An aspartate in a loop of the target, a PIN domain from Moraxella, lay at the heart of the binding site, between a pair of hydrophobic residues and a helix bearing leucine, threonine and glutamine side chains. The binder was a helical minibinder of 64 residues.

Target sequence: MRYLLGTHILLWALQNSPKLSKQAKDIITNPNAKDIITNPNNELWFSSASIWEVAIKLSSGKVKDDELIDPDLLHQTLLQEDYQELTINGTHSSEVGRLPFIHKDPFDRMLIAQAKTERFILMTADDKIKQYDDVTILMI

Starting binder sequence: MSEKEIKFFKNNAELLRRQFERDAEKKGEPLTEENFKKFIERFGKEQWGRLSELTRKLIERILR

Predicted complex (target, then binder):
């Protein structure tokens, strides 16, 4: 199974912090989600949009505690952990414009567009994203 | 140091530690603090120009 991990799911998966957010703790205590991330038969992917999101939020100062991460370290660590990178292309970018305006965050809209066009299971903890019905969503 | 700087250091030290553990696994080397510092010294030398100023400061604190 090919999973595209939402930005916060990536941050949780790489960090072993005892002060994780409630959503990250629910992932750790959810045996199904833990089994998916730790199973070597599953393909774990991240979008370049998540690197972009962390970089912009860090530079703007509008950053949550778990987003206080060097984007270059995040990118390098994901690749070293054998996550595959889904780069953004024009097809993904075009598709963003066709998404219903249920969710307005441009980074989340890119993840949805990519998961739809490339047929990934989008793993997310964001309740607003579950309202999209033409993409397979795994809610954590 | 500010609370945000402390959290940045904690988060990014965890990423550096994870990278070290993977590198040590590939090389069959033990997970010792001596080997961690050797990894950090090499990592800093190879990556210095790309790292943020806070990450450079973290590396310097790890090395002394």
């Amino acid at each position: 199974m090919r999973y595209l991990l939402g930005t916060h799911i990536l941050l949780w998966a790489l960090q072993n912090s005892p002060k994780l957010s409630k959503q990250a703790k629910d992932i750790i205590t959810n045996p199904n989600a833990k089994d998916i991330i730790t199973n070597p038969n599953n393909e774990l992917w991240f979008s370049s949009a998540s690197i972009w999101e962390v970089a912009i939020k860090l530079s703007s100062g509008k950053v949550k505690d778990d987003e206080l991460i060097d984007p270059d370290l995040l990118h390098q660590t994901l690749l070293q952990e054998d996550y595959q990178e889904l780069t953004i292309n024009g097809t993904h970018s075009s598709e963003v414009g066709r998404l219903p305006f249920i969710h307005k965050d441009p980074f989340d809209r890119m993840l949805i567009a990519q998961a739809k066009t490339e047929r990934f299971i989008l793993m997310t903890a964001d309740d607003k994203i579950k309202q999209y019905d033409d993409v397979t969503i795994l809610m954590i | 140091m500010s609370e945000k700087e402390i959290k940045f250091f904690k988060n990014n030290a965890e990423l550096l530690r994870r990278q070290f553990e993977r590198d040590a696994e590939k090389k069959g080397e033990p997970l010792t603090e001596e080997n961690f510092k050797k990894f950090i010294e090499r990592f800093g030398k190879e990556q210095w120009g790309r790292l943020s100023e806070l990450t450079r400061k973290l590396i310097e604190r790890i090395l002394r």

All structures and outcomes described here were computed, not measured in an assay. Each design was built from the working design, the best up to that point, and compared with it.

## Design 1: Q19→E

Benchmarked against the starting binder, Q19→E ranked lower for predicted binding. In the binder's first helix, Q19 had rested on target T77 and Q80, with a side-chain hydrogen bond to T77 and a backbone one to Q80. Glutamate hydrogen-bonded to target Q76 and T77 but gave up the packing and the link to Q80, which may explain the decline.

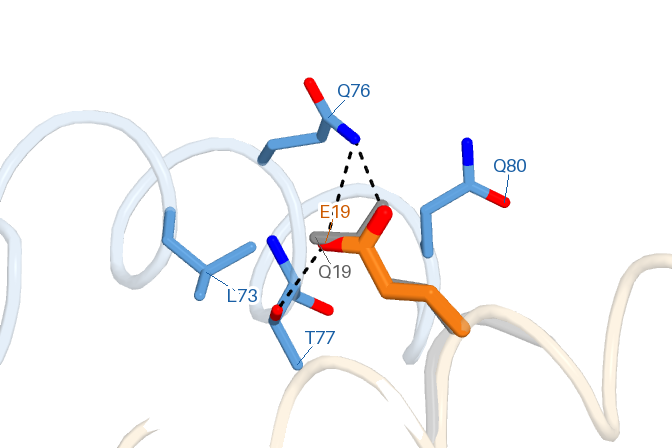
Q19→E beside target L73, Q76, T77 and Q80, with the old side chain gray, the new one orange and target residues blue. Throughout, dashed lines are the polar contacts of just the one model drawn; some don't hold up in repeat predictions, and the text doesn't count them.

## Design 2: K4→F

The predicted outcome of K4→F was a large loss of binding. Binder K4, near the start of the first helix, had lain against target L68. The variant could not be placed reliably on the target, so the cause was unclear; a rigid ring may fit this edge less well than a flexible chain.

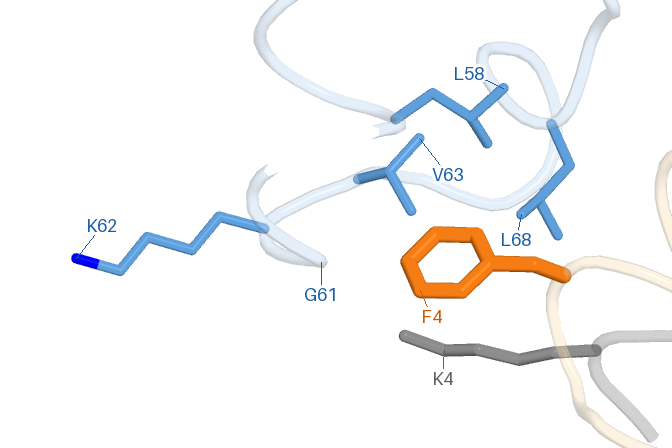
K4→F overlaid on the earlier pose, near target L58, V63 and L68.

## Design 3: K7→H

The K7→H variant was modelled as neither stronger nor weaker than the working design and was not retained. Histidine stayed against target D65, exchanging the lysine's salt bridge for a hydrogen bond. A full positive charge therefore seemed dispensable here.

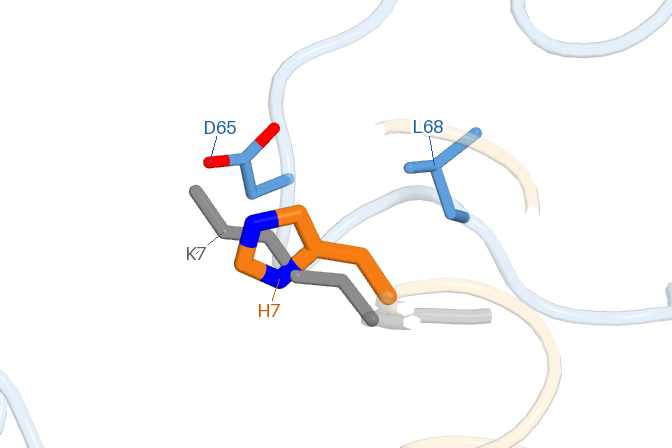
K7→H with target D65 and L68.

## Design 4: N12→K

N12→K was predicted to bind far less strongly. From the first helix, binder N12 had hydrogen-bonded to the backbone of target L68 and D70 while nestling against I69 and L73. No dependable arrangement emerged for lysine, which was probably too long for a niche suited to a short amide.

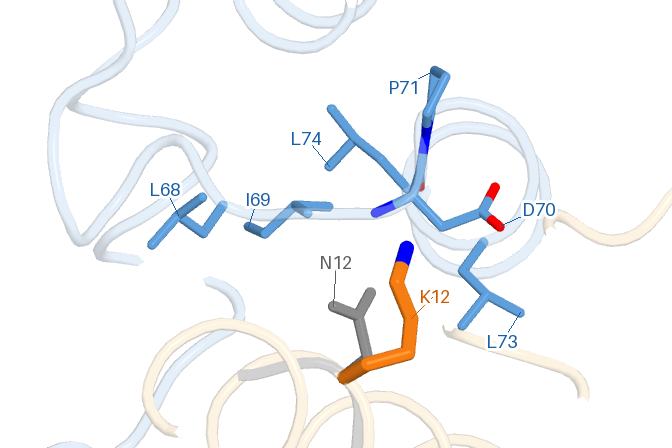
N12→K overlaid on the earlier pose, among target L68, I69, D70 and L73.

## Design 5: S52→Y

Against the working design, S52→Y ranked far lower for predicted binding. Binder S52, in the loop before the third helix, had held target D70 through both its backbone and its hydroxyl. The variant's position on the target was uncertain, and the bulky ring may have crowded this close approach.

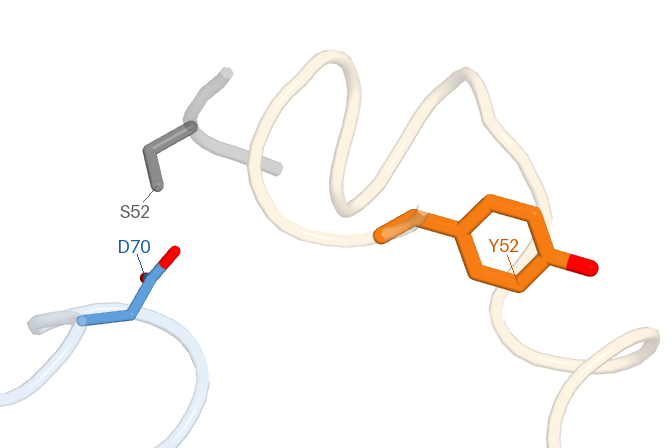
S52→Y overlaid on the earlier pose, beside target D70.

## Design 6: I6→E + N12→M + E14→K

I6→E + N12→M + E14→K produced a large computed loss of binding. Binder position 6 made no lasting contact in either form, and K14 settled on target Q15, which the glutamate had only grazed. Binder M12 lay against target I69, D70 and L73 but lacked the asparagine's hydrogen bonds to the loop backbone. That loss was a plausible cause, although no substitution was isolated.

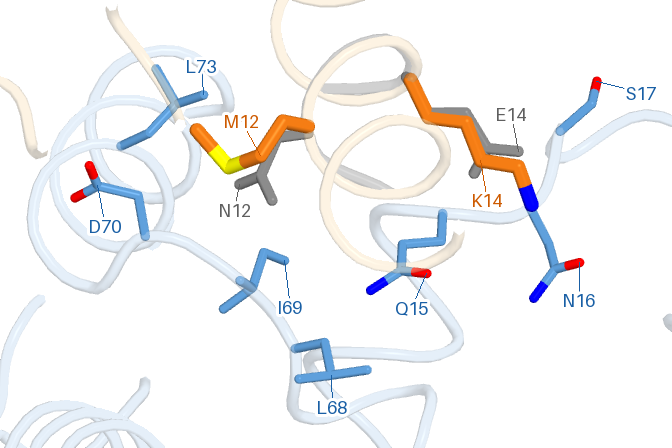
N12→M and E14→K with target Q15, N16, L68, I69, D70 and L73.

## Design 7: Q47→N

The Q47→N variant was predicted to be the stronger binder and became the working design. Both amides, in the binder's second helix, hydrogen-bonded to target Q76, and binder T55 lost its packing against target L73. These contacts did not explain the gain, though a shorter side chain may make the same bond with less freedom to lose.

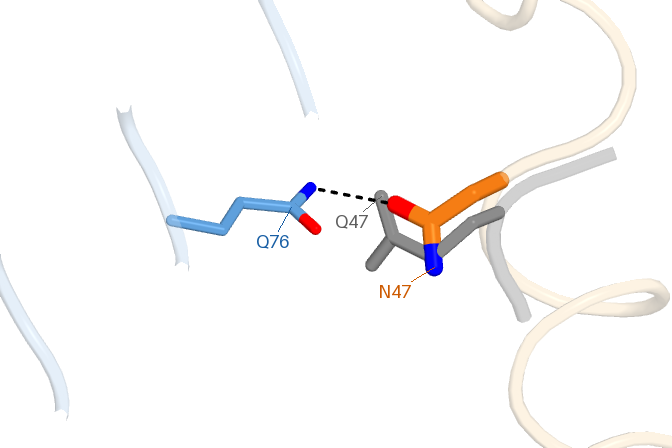
Q47→N beside target Q76.

## Design 8: N12→Q

N12→Q was expected to bind far less strongly. Glutamine reproduced the asparagine's hydrogen bonds to the backbone of target L68 and D70 and its packing on I69 and L73, so the contacts offered no explanation. Taken with the lysine result, this suggested that even an extra methylene strained the fit.

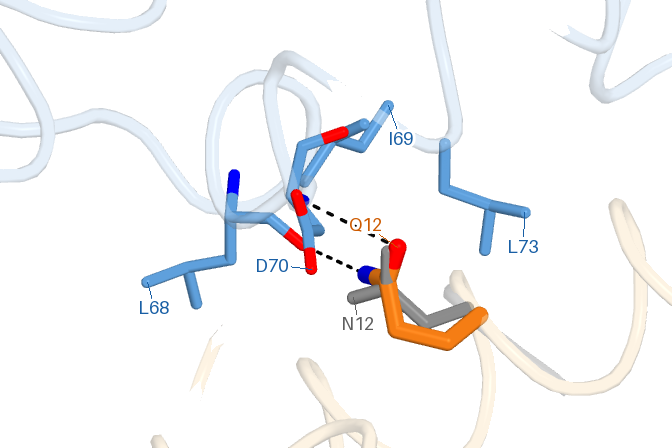
N12→Q among target L68, I69, D70 and L73.

## Design 9: F8→Y

F8→Y ranked about equally with the working design for predicted binding and was set aside. In the binder's first helix, either ring covered target L58, L68, I69 and D70. The added hydroxyl found no hydrogen-bond partner on the target.

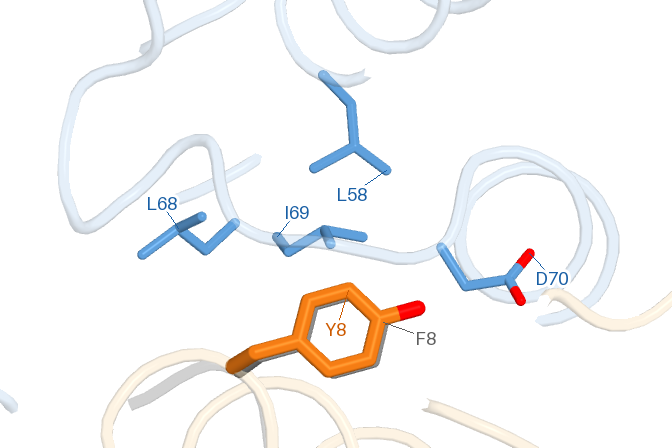
F8→Y against target L58, L68, I69 and D70.

## Design 10: R18→D

The modelled outcome of R18→D was a large loss of binding. Binder R18, midway along the first helix, had formed a salt bridge with target E81 and both touched target L14 and hydrogen-bonded to its backbone. The variant yielded no reliable complex. Aspartate was presumably too short to span these partners and may have been repelled by E81.

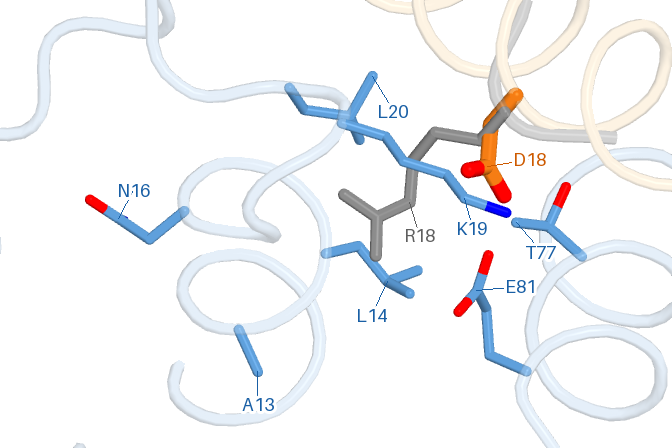
R18→D overlaid on the earlier pose, near target L14, T77 and E81.

## Design 11: S52→K

The S52→K variant was computed to be the stronger binder and was carried forward alongside N47. Lysine gave up the serine's side-chain hydrogen bond to target D70, kept the backbone one, and lay along target L58, D70 and P71. Its flexible chain apparently covered new surface where tyrosine had not been accommodated. The positive charge may also have suited this acidic region, although no salt bridge appeared.

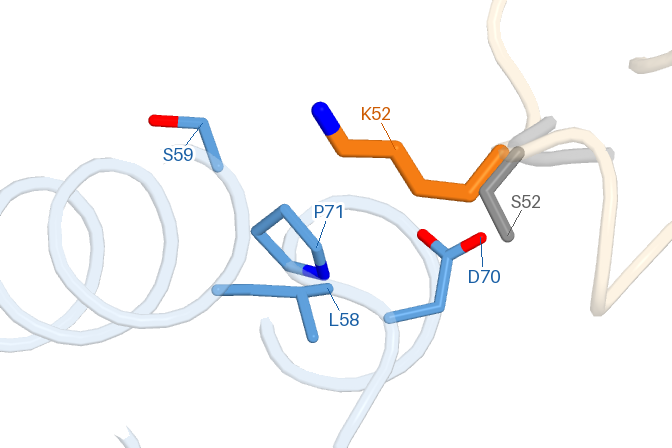
S52→K with target L58, S59, D70 and P71.

## Design 12: F8→Y

With K52 now in the binder, F8→Y was again predicted to bind about as strongly, and it was not kept. Tyrosine remained on target L58, L68 and I69 but no longer touched D70, a contact that seemed to matter little.

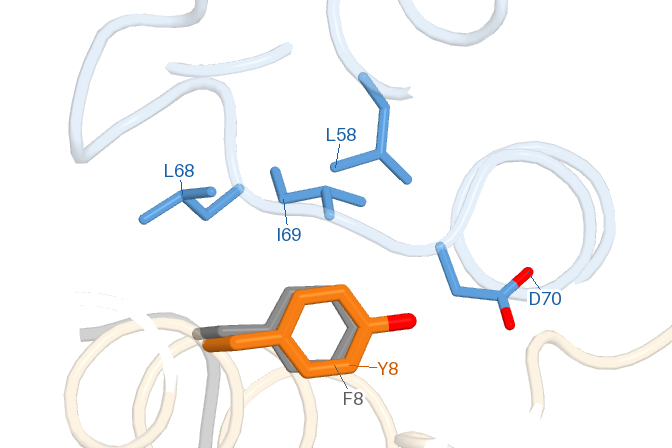
F8→Y beside target L58, L68, I69 and D70.

## Design 13: Q19→L

Compared with the working design, Q19→L ranked far lower for predicted binding. Leucine made contact with target L73, Q76, T77 and Q80, but the hydrogen bonds to T77 and Q80 vanished. The binder shifted, and its K4, F8 and L15 lost contact with target L68, D70 and L14, respectively. As in design 1, losing the polar link to Q80 may have loosened this end of the helix.

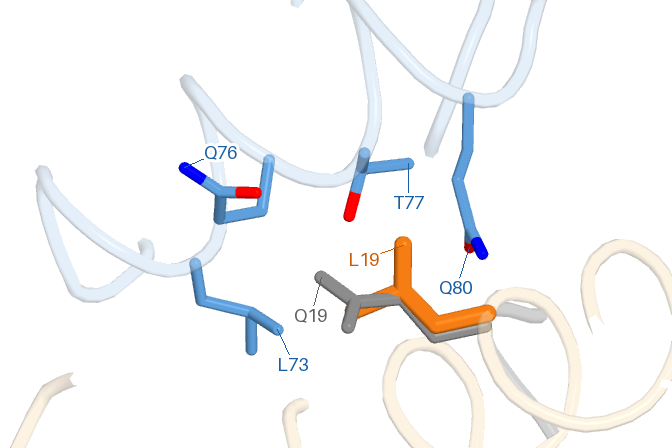
Q19→L among target L73, Q76, T77 and Q80.

## Design 14: F8→Y + Q19→L + K26→R

F8→Y + Q19→L + K26→R gave a predicted gain in binding, and all three substitutions entered the working design. Binder Y8 covered target L58, L68 and I69, and L19 rested on Q76, T77 and Q80. Late in the first helix, where K26 had made no lasting contact, R26 hydrogen-bonded to the side chain and backbone of target Q80. Binder R22 lost its salt bridge to target D82.

Alone, F8→Y had been neutral and Q19→L strongly unfavorable. Arginine may therefore have restored the hold on Q80 that leucine removed, but K26→R was never tested separately and could not be given sole credit.

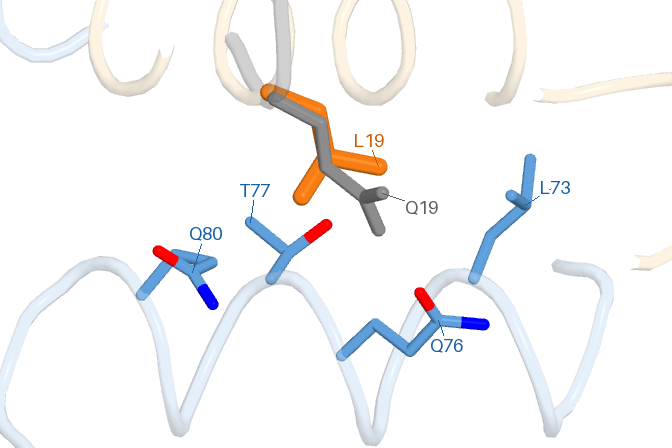
Q19→L with target L73, Q76, T77 and Q80.

## Design 15: N12→M + L15→I + F43→L

The N12→M + L15→I + F43→L variant was predicted to be much the weaker binder. Binder L15 had rested on target L73 and T77, and F43, from the second helix, on L73 and Q76, so every substitution altered the cover over L73. The variant had no trustworthy placement, and the effects could not be separated. Methionine could not, however, supply the hydrogen bonds of binder N12.

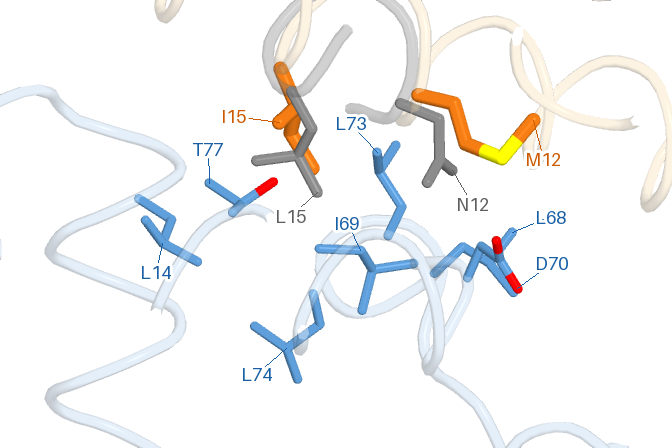
L15→I and N12→M near target L68, I69, D70, L73 and T77.

## Design 16: R22→M

R22→M was expected to bind about as strongly and was not adopted. Binder R22, in the first helix, had formed a salt bridge with target E81, whereas methionine simply leaned on Q80 and E81. Binder L15 and R18 lost contact with target T77, and L19 with Q76. The salt bridge seemed expendable, perhaps because R18 also paired with E81.

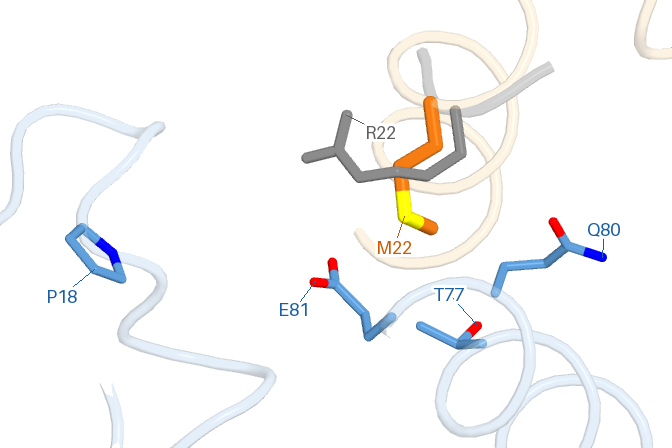
R22→M with target T77, Q80 and E81.

## Design 17: Y8→L

Set against the working design, Y8→L ranked far lower for predicted binding. Tyrosine had spanned target L58, L68 and I69, but leucine reached only L68. Binder N12 also lost its hydrogen bond to the L68 backbone and its contact with I69. A broad aromatic ring thus appeared both to cover this patch and to support the neighboring asparagine.

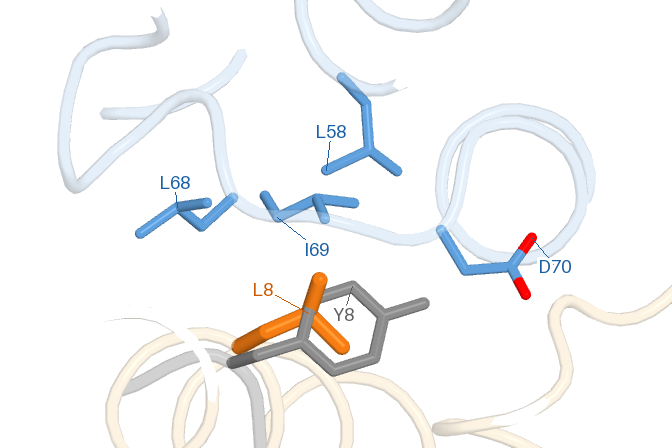
Y8→L beside target L58, L68, I69 and D70.

## Final design and preferences of the target

The best binder was design 14, which carried F8→Y + Q19→L + K26→R + Q47→N + S52→K. It was predicted to bind far better than the starting sequence, with a confidently modelled interface.

Final binder sequence: MSEKEIKYFKNNAELLRRLFERDAERKGEPLTEENFKKFIERFGKENWGRLKELTRKLIERILR

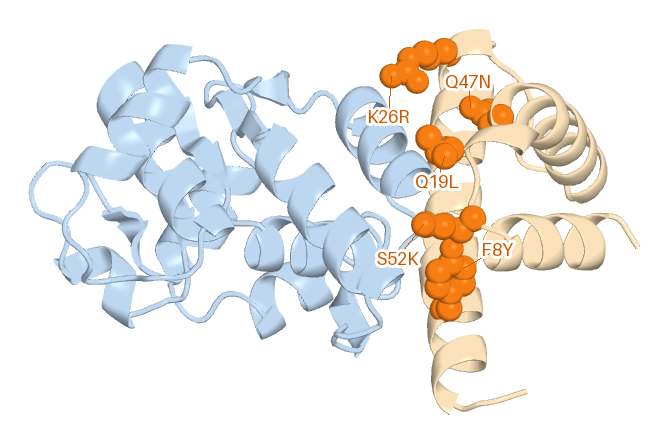
The whole final complex, with the target pale blue, the binder pale orange and side chains that differ from the start as orange spheres.

Along the target's L68–D70 loop, the predictions favored asparagine at binder position 12 to engage the backbone, and phenylalanine or tyrosine at 8 to cover target L58, L68 and I69. They preferred lysine at binder 52, lying across target D70 and P71, and kept lysine at 4 against target L68.

Along the adjoining target helix, the predictions favored asparagine at binder 47 for Q76, arginine at 18 for E81 and the L14 backbone, and a hydrogen bond to Q80, supplied by binder Q19 or, in the final combination, R26. Binder L15, L16 and F43 provided hydrophobic cover for target L73, though none was tested alone. The charges at binder 7 and 22 appeared optional.

The predictions argued against longer side chains at binder position 12, leucine at 8, aromatic rings at 4 and 52, acids at 18 and 19, and leucine at 19 without another polar hold on target Q80.